# Nanobody variants against a Sulfurovum Mrr domain protein

The target is a type IV restriction endonuclease Mrr domain-containing protein from Sulfurovum sp. AS07-7, or possibly one domain of it.

Target sequence: MKELVELLAKKGIVFKSLKSIDASKLKSRKKIDIYIGVDLKNSYCALFQIYKKSRFIKKDANEVVELVQRLETFNESKIKFRYIIIKSPICSKAKLFLEENDFKVVEKIDAVS

Starting nanobody: QVQLQESGGGLVQAGGSLRLSCTVSGRISIVNTGGWFRQAAGKGREFVAAMENVYGNTYHTDSVKGRFTISKDSAKNTMYLQMNSLKPEDTAVYYCAHSNEYDVDNIAGIFDNWGQGTQVTVSS

The site centres on the target strand K16–S20. Nearby are D33 and Y35, also in strand structure, V5 in a helix, and loop residues including V14, F15 and D22. Numbering runs sequentially along each chain, without an antibody scheme. All structures and changes in binding here come from computation, not measurement.

## S29→N and Y55→L

In the binder's CDR1, S29 grazes target S20 and Y35. In CDR2, Y55 lies against target V5 and V14 and hydrogen-bonds to the F15 backbone. Predicted affinity falls sharply from the starting design, and the model cannot place the variant reliably. Losing the tyrosine's ring and hydroxyl may be responsible, though either swap could contribute.

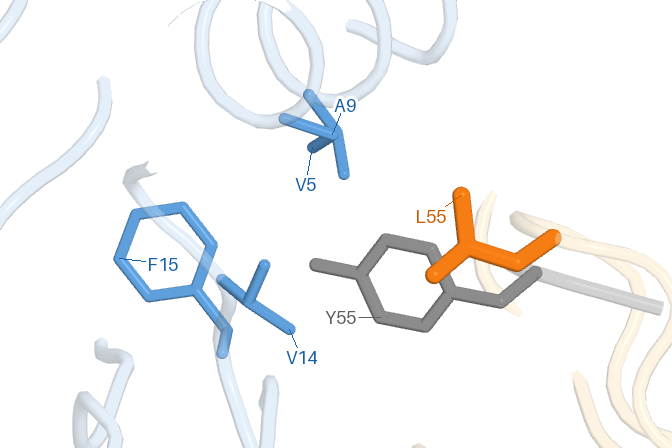
Y55→L near target V5, V14 and F15, with the old side chain gray, the new one orange and target residues blue. Each close-up shows one of several predicted models, with close polar atoms joined by dashes; the text follows the consensus of the predictions, so the two can differ.

## Y55→F and D105→F

Binder Y55 bonds to the target F15 backbone, while D105 in CDR3 forms a salt bridge with target K16. This variant comes out far behind in the prediction, with no dependable binding geometry. Removing the hydroxyl and the negative charge may cost both polar links.

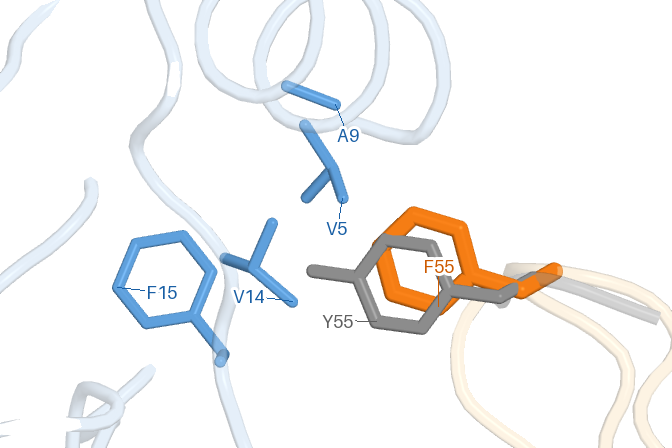
Y55→F overlaid on the earlier pose, beside target V5, V14 and F15.

## Y102→R and V104→I

In CDR3, Y102 rests against target K16 and S17 and pairs backbones with L18. Binder V104 contacts target K16 and pairs with its backbone. The result is a large predicted loss, and the placement is uncertain. Arginine may be unwelcome near the strand's lysines, but its effect is not isolated.

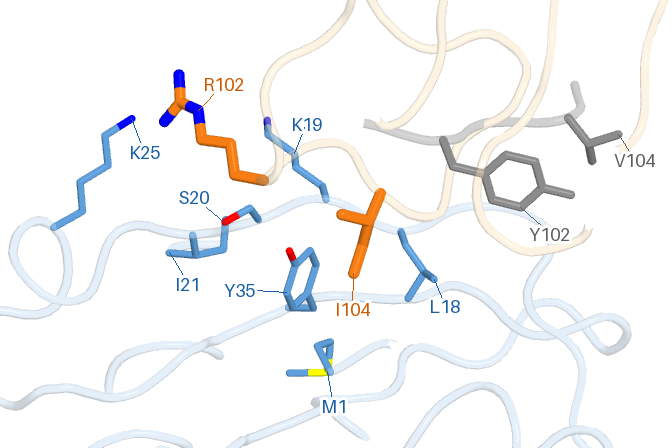
Y102→R and V104→I overlaid on the earlier pose, with target L18, K19, S20 and Y35.

## Y55→W

Only binder Y55 changes, where it meets target V5, V14 and F15. By the model, the variant is far less likely to bind, and no convincing complex emerges. An aromatic ring alone seems insufficient: tryptophan is bulkier and probably cannot reproduce tyrosine's hydrogen-bond geometry.

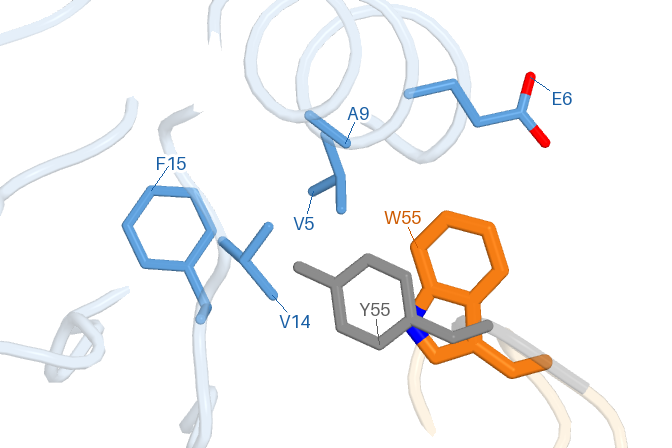
Y55→W among target V5, E6, A9, V14 and F15.

## N53→D and V104→Y

N53 in CDR2 skims target K2, and binder V104 lies along target K16. Predicted affinity is about unchanged, so the start remains the working design. Both positions keep their contacts. Binder I30 now reaches target M1, and binder N100 pairs backbones with target S20, without net benefit. Position 104 may accept a ring because its hydrogen bond uses the main chain.

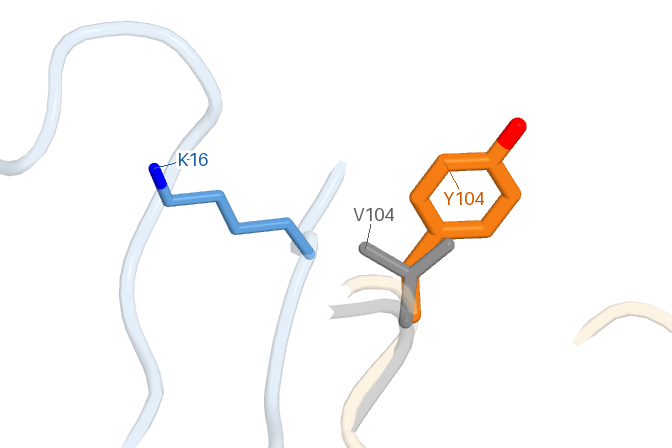
V104→Y beside target K16.

## S29→N and Y102→H

Binder S29 brushes target S20 and Y35, while binder Y102 runs along target K16–L18. The variant is predicted to bind much more weakly and finds no clear docking position. Histidine's smaller, more polar ring may cover the strand poorly, though S29→N could also be costly.

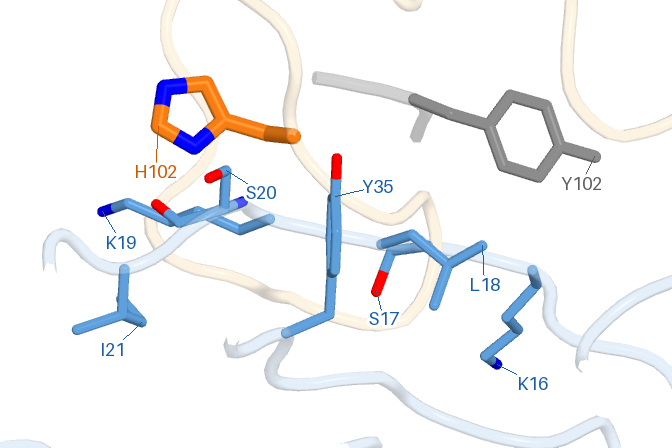
Y102→H overlaid on the earlier pose, along target K16–I21 and Y35.

## Y102→V and D105→S

Both binder residues meet target K16, Y102 through packing and D105 through charge. Predicted affinity drops steeply, leaving the complex poorly defined. Serine cannot keep the salt bridge, and valine may be too short to replace the ring.

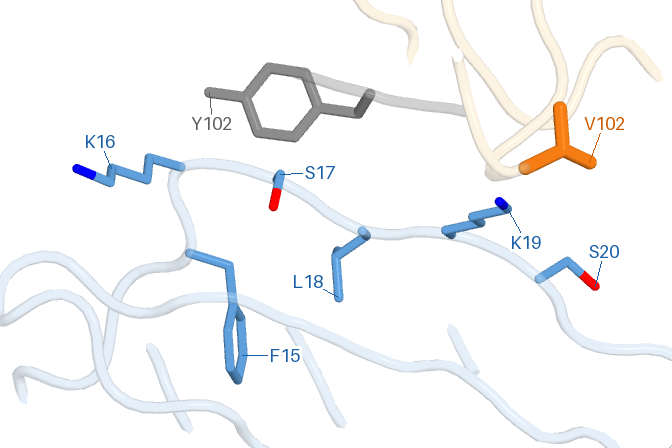
Y102→V overlaid on the earlier pose, along target F15–S20.

## V104→R

Binder V104, which touches target K16 and bonds to its backbone, now changes alone. The variant is predicted to bind more tightly and becomes the working design. R104 keeps the same contacts, while binder N53 gains a backbone hydrogen bond to target K2. The local contacts do not explain why arginine helps beside a lysine.

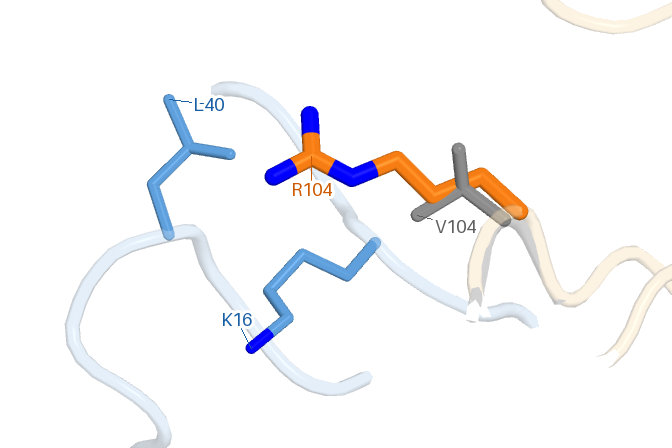
V104→R near target K16 and L40.

## N32→L and G34→T

Neither N32 nor G34, both in CDR1, has a lasting contact with the target. The pair brings a predicted gain and joins R104 in the working design. L32 settles against target L18, K19, S20 and Y35, while T34 makes no consistent contact. Binder V31 gives up target L18 and Y35, and the bond from N53 to target K2 disappears. Binder V54 reaches target V5, and binder N100 pairs with the target S20 backbone. Leucine plausibly covers the hydrophobic L18 and Y35 patch better, but the two swaps are not separated.

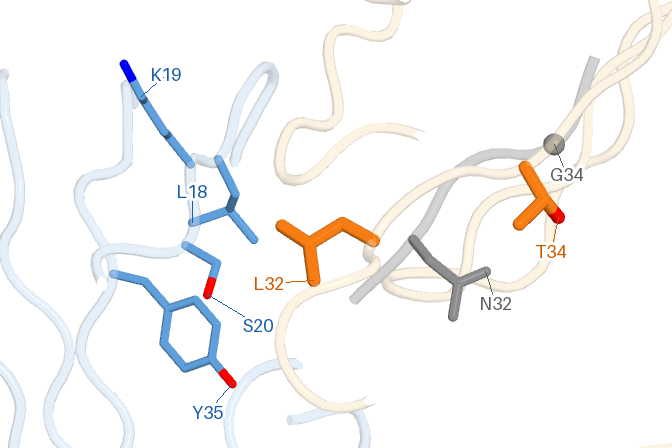
N32→L and G34→T with target L18, K19, S20 and Y35.

## L32→K

Binder L32 covers target L18, K19, S20 and Y35. With lysine there, the variant comes out far behind the working design in the prediction and has no trustworthy placement. A positive charge probably suits neither the hydrophobic patch nor neighbouring target K19.

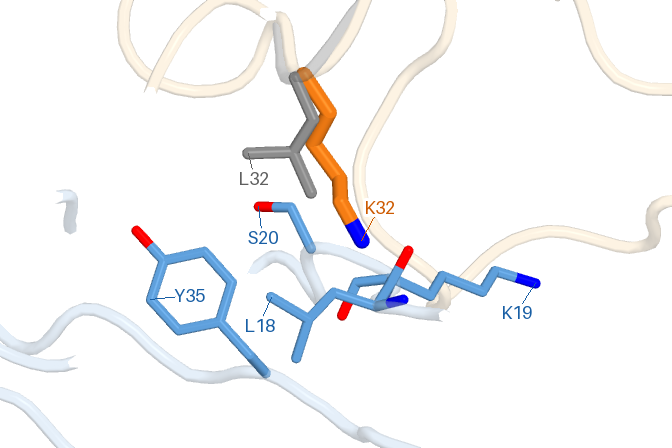
L32→K overlaid on the earlier pose, facing target L18, K19, S20 and Y35.

## R104→L

Binder R104 lies against target K16 and pairs with its backbone. Predicted affinity falls, so arginine stays. L104 preserves both interactions, and binder Y102 adds packing against target L18, which leaves the loss unexplained by contacts.

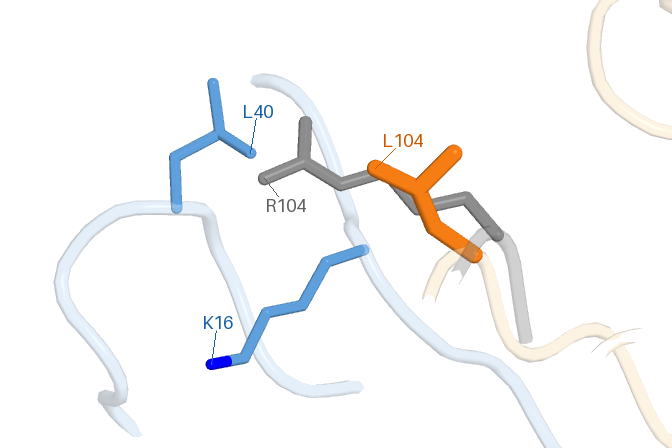
R104→L near target K16 and L40.

## L32→Y and Y55→M

Binder L32 sits on the target's L18 and Y35 patch, while binder Y55 touches target V5 and bonds to F15. The model finds this variant far less likely to bind and cannot settle on an arrangement. Tyrosine may crowd the patch, and methionine lacks the hydroxyl that position 55 appears to need.

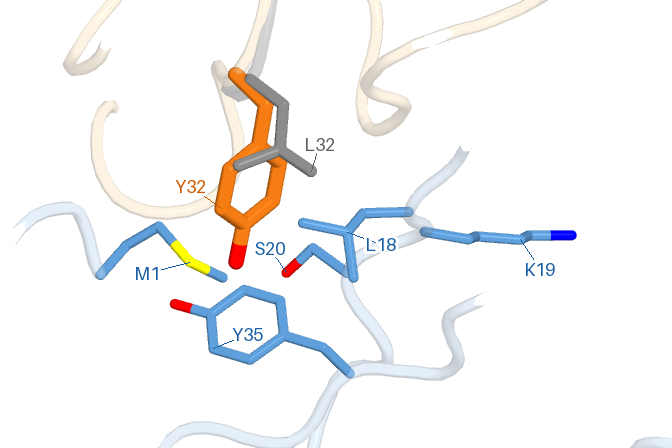
L32→Y overlaid on the earlier pose, with target M1, L18, K19, S20 and Y35.

## L32→F and D103→W

Binder L32 contacts target L18–S20 and Y35, and D103 in CDR3 leans on target S17. A large predicted loss follows, with no reliable interface to inspect. Either ring could be too bulky for a close approach to the strand.

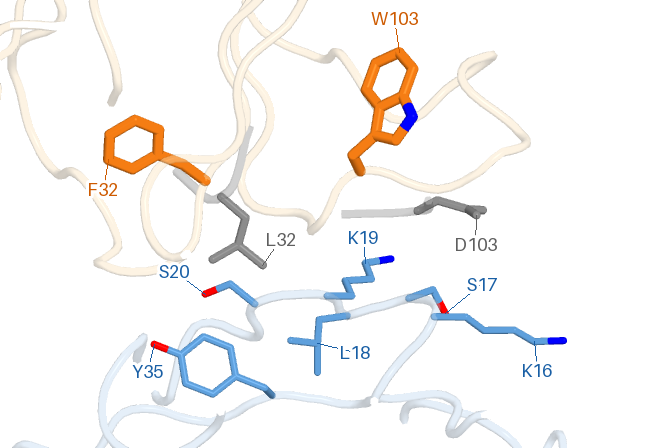
L32→F and D103→W overlaid on the earlier pose, along target K16–S20 and Y35.

## L32→E and Y102→D

Between them, binder L32 and Y102 span target K16–S20 and Y35. The variant is predicted to bind far more weakly, and its position is uncertain. Despite the nearby target lysines, two acidic side chains seem unable to make up for the lost nonpolar surface.

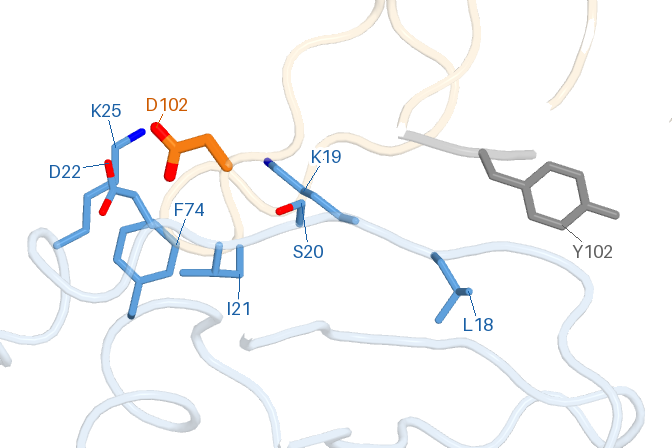
Y102→D overlaid on the earlier pose, with target L18–D22, K25 and F74.

## Y102→M

Binder Y102 presses against target K16 and S17 and shares a backbone bond with L18. The prediction comes out about level, and the working design keeps tyrosine. M102 retains the bond and contacts target F15–L18 as the binder shifts. Binder R27 gains a salt bridge to target D33 and a hydrogen bond to target Y51, and binder S29 pairs backbones with target K2. Meanwhile, binder V54 loses target L18, and binder N100 loses its bond to target S20. A long, uncharged side chain apparently can stand in for the ring.

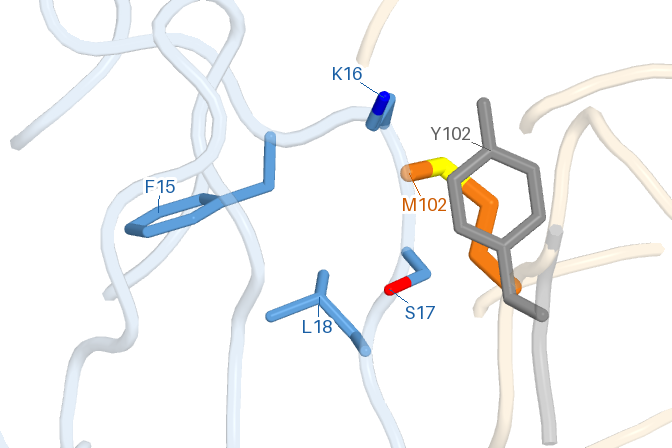
Y102→M along target F15, K16, S17 and L18.

## I30→L and E101→V

I30 in CDR1 only grazes target S20, and E101 in CDR3 rests on target K19. Predicted affinity rises, and both swaps enter the working design. L30 makes a backbone hydrogen bond to target S20 and contacts D22, while V101 still lies against target K19. A closer CDR1 fit may help, and an acidic partner for K19 seems unnecessary, but neither swap is tested alone.

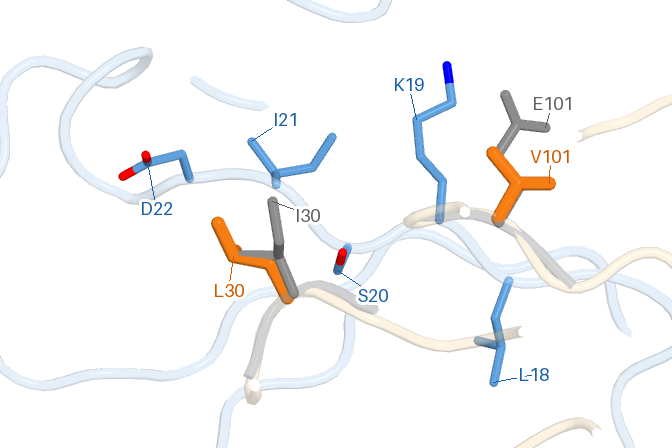
I30→L and E101→V beside target L18–D22.

## The final design and its interface

The best design overall carries I30→L, N32→L, G34→T, E101→V and V104→R, and comes out far ahead of the start in the prediction. Its interface is modelled with confidence and includes a salt bridge from binder R27 to target D22.

Final nanobody: QVQLQESGGGLVQAGGSLRLSCTVSGRISLVLTTGWFRQAAGKGREFVAAMENVYGNTYHTDSVKGRFTISKDSAKNTMYLQMNSLKPEDTAVYYCAHSNVYDRDNIAGIFDNWGQGTQVTVSS

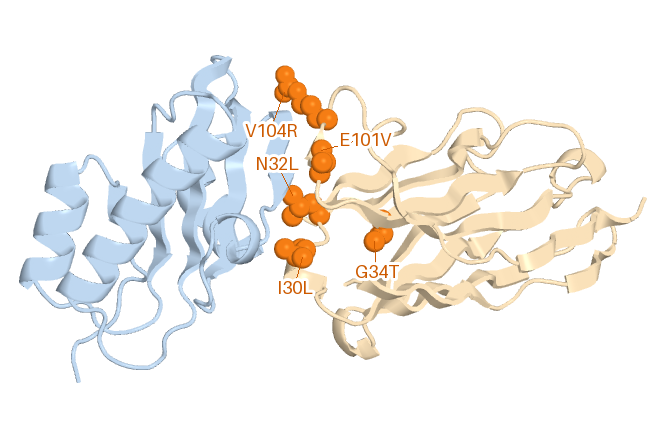
The final complex, with the target pale blue, the binder pale orange and side chains that differ from the start as orange spheres.

The predictions favor a CDR3 that follows the target strand, with binder N100, Y102 and R104 pairing backbones with target S20, L18 and K16. Position 102 suits a large, uncharged side chain, either tyrosine or methionine. Position 104 is more tolerant, with arginine the best of those tried.

Around this pairing, they favor leucine at binder position 32, over target L18 and Y35, and tyrosine at 55, which packs against target V5 and V14 and bonds to F15. Binder L30 and V101 are favored as a pair.

The clearest swaps to avoid are lysine at 32 and tryptophan at 55. Other replacements of Y55, rings or glutamate at 32, smaller or charged residues at 102, S29→N, D103→W and removal of D105 also accompany large predicted losses, though each appears only alongside another swap.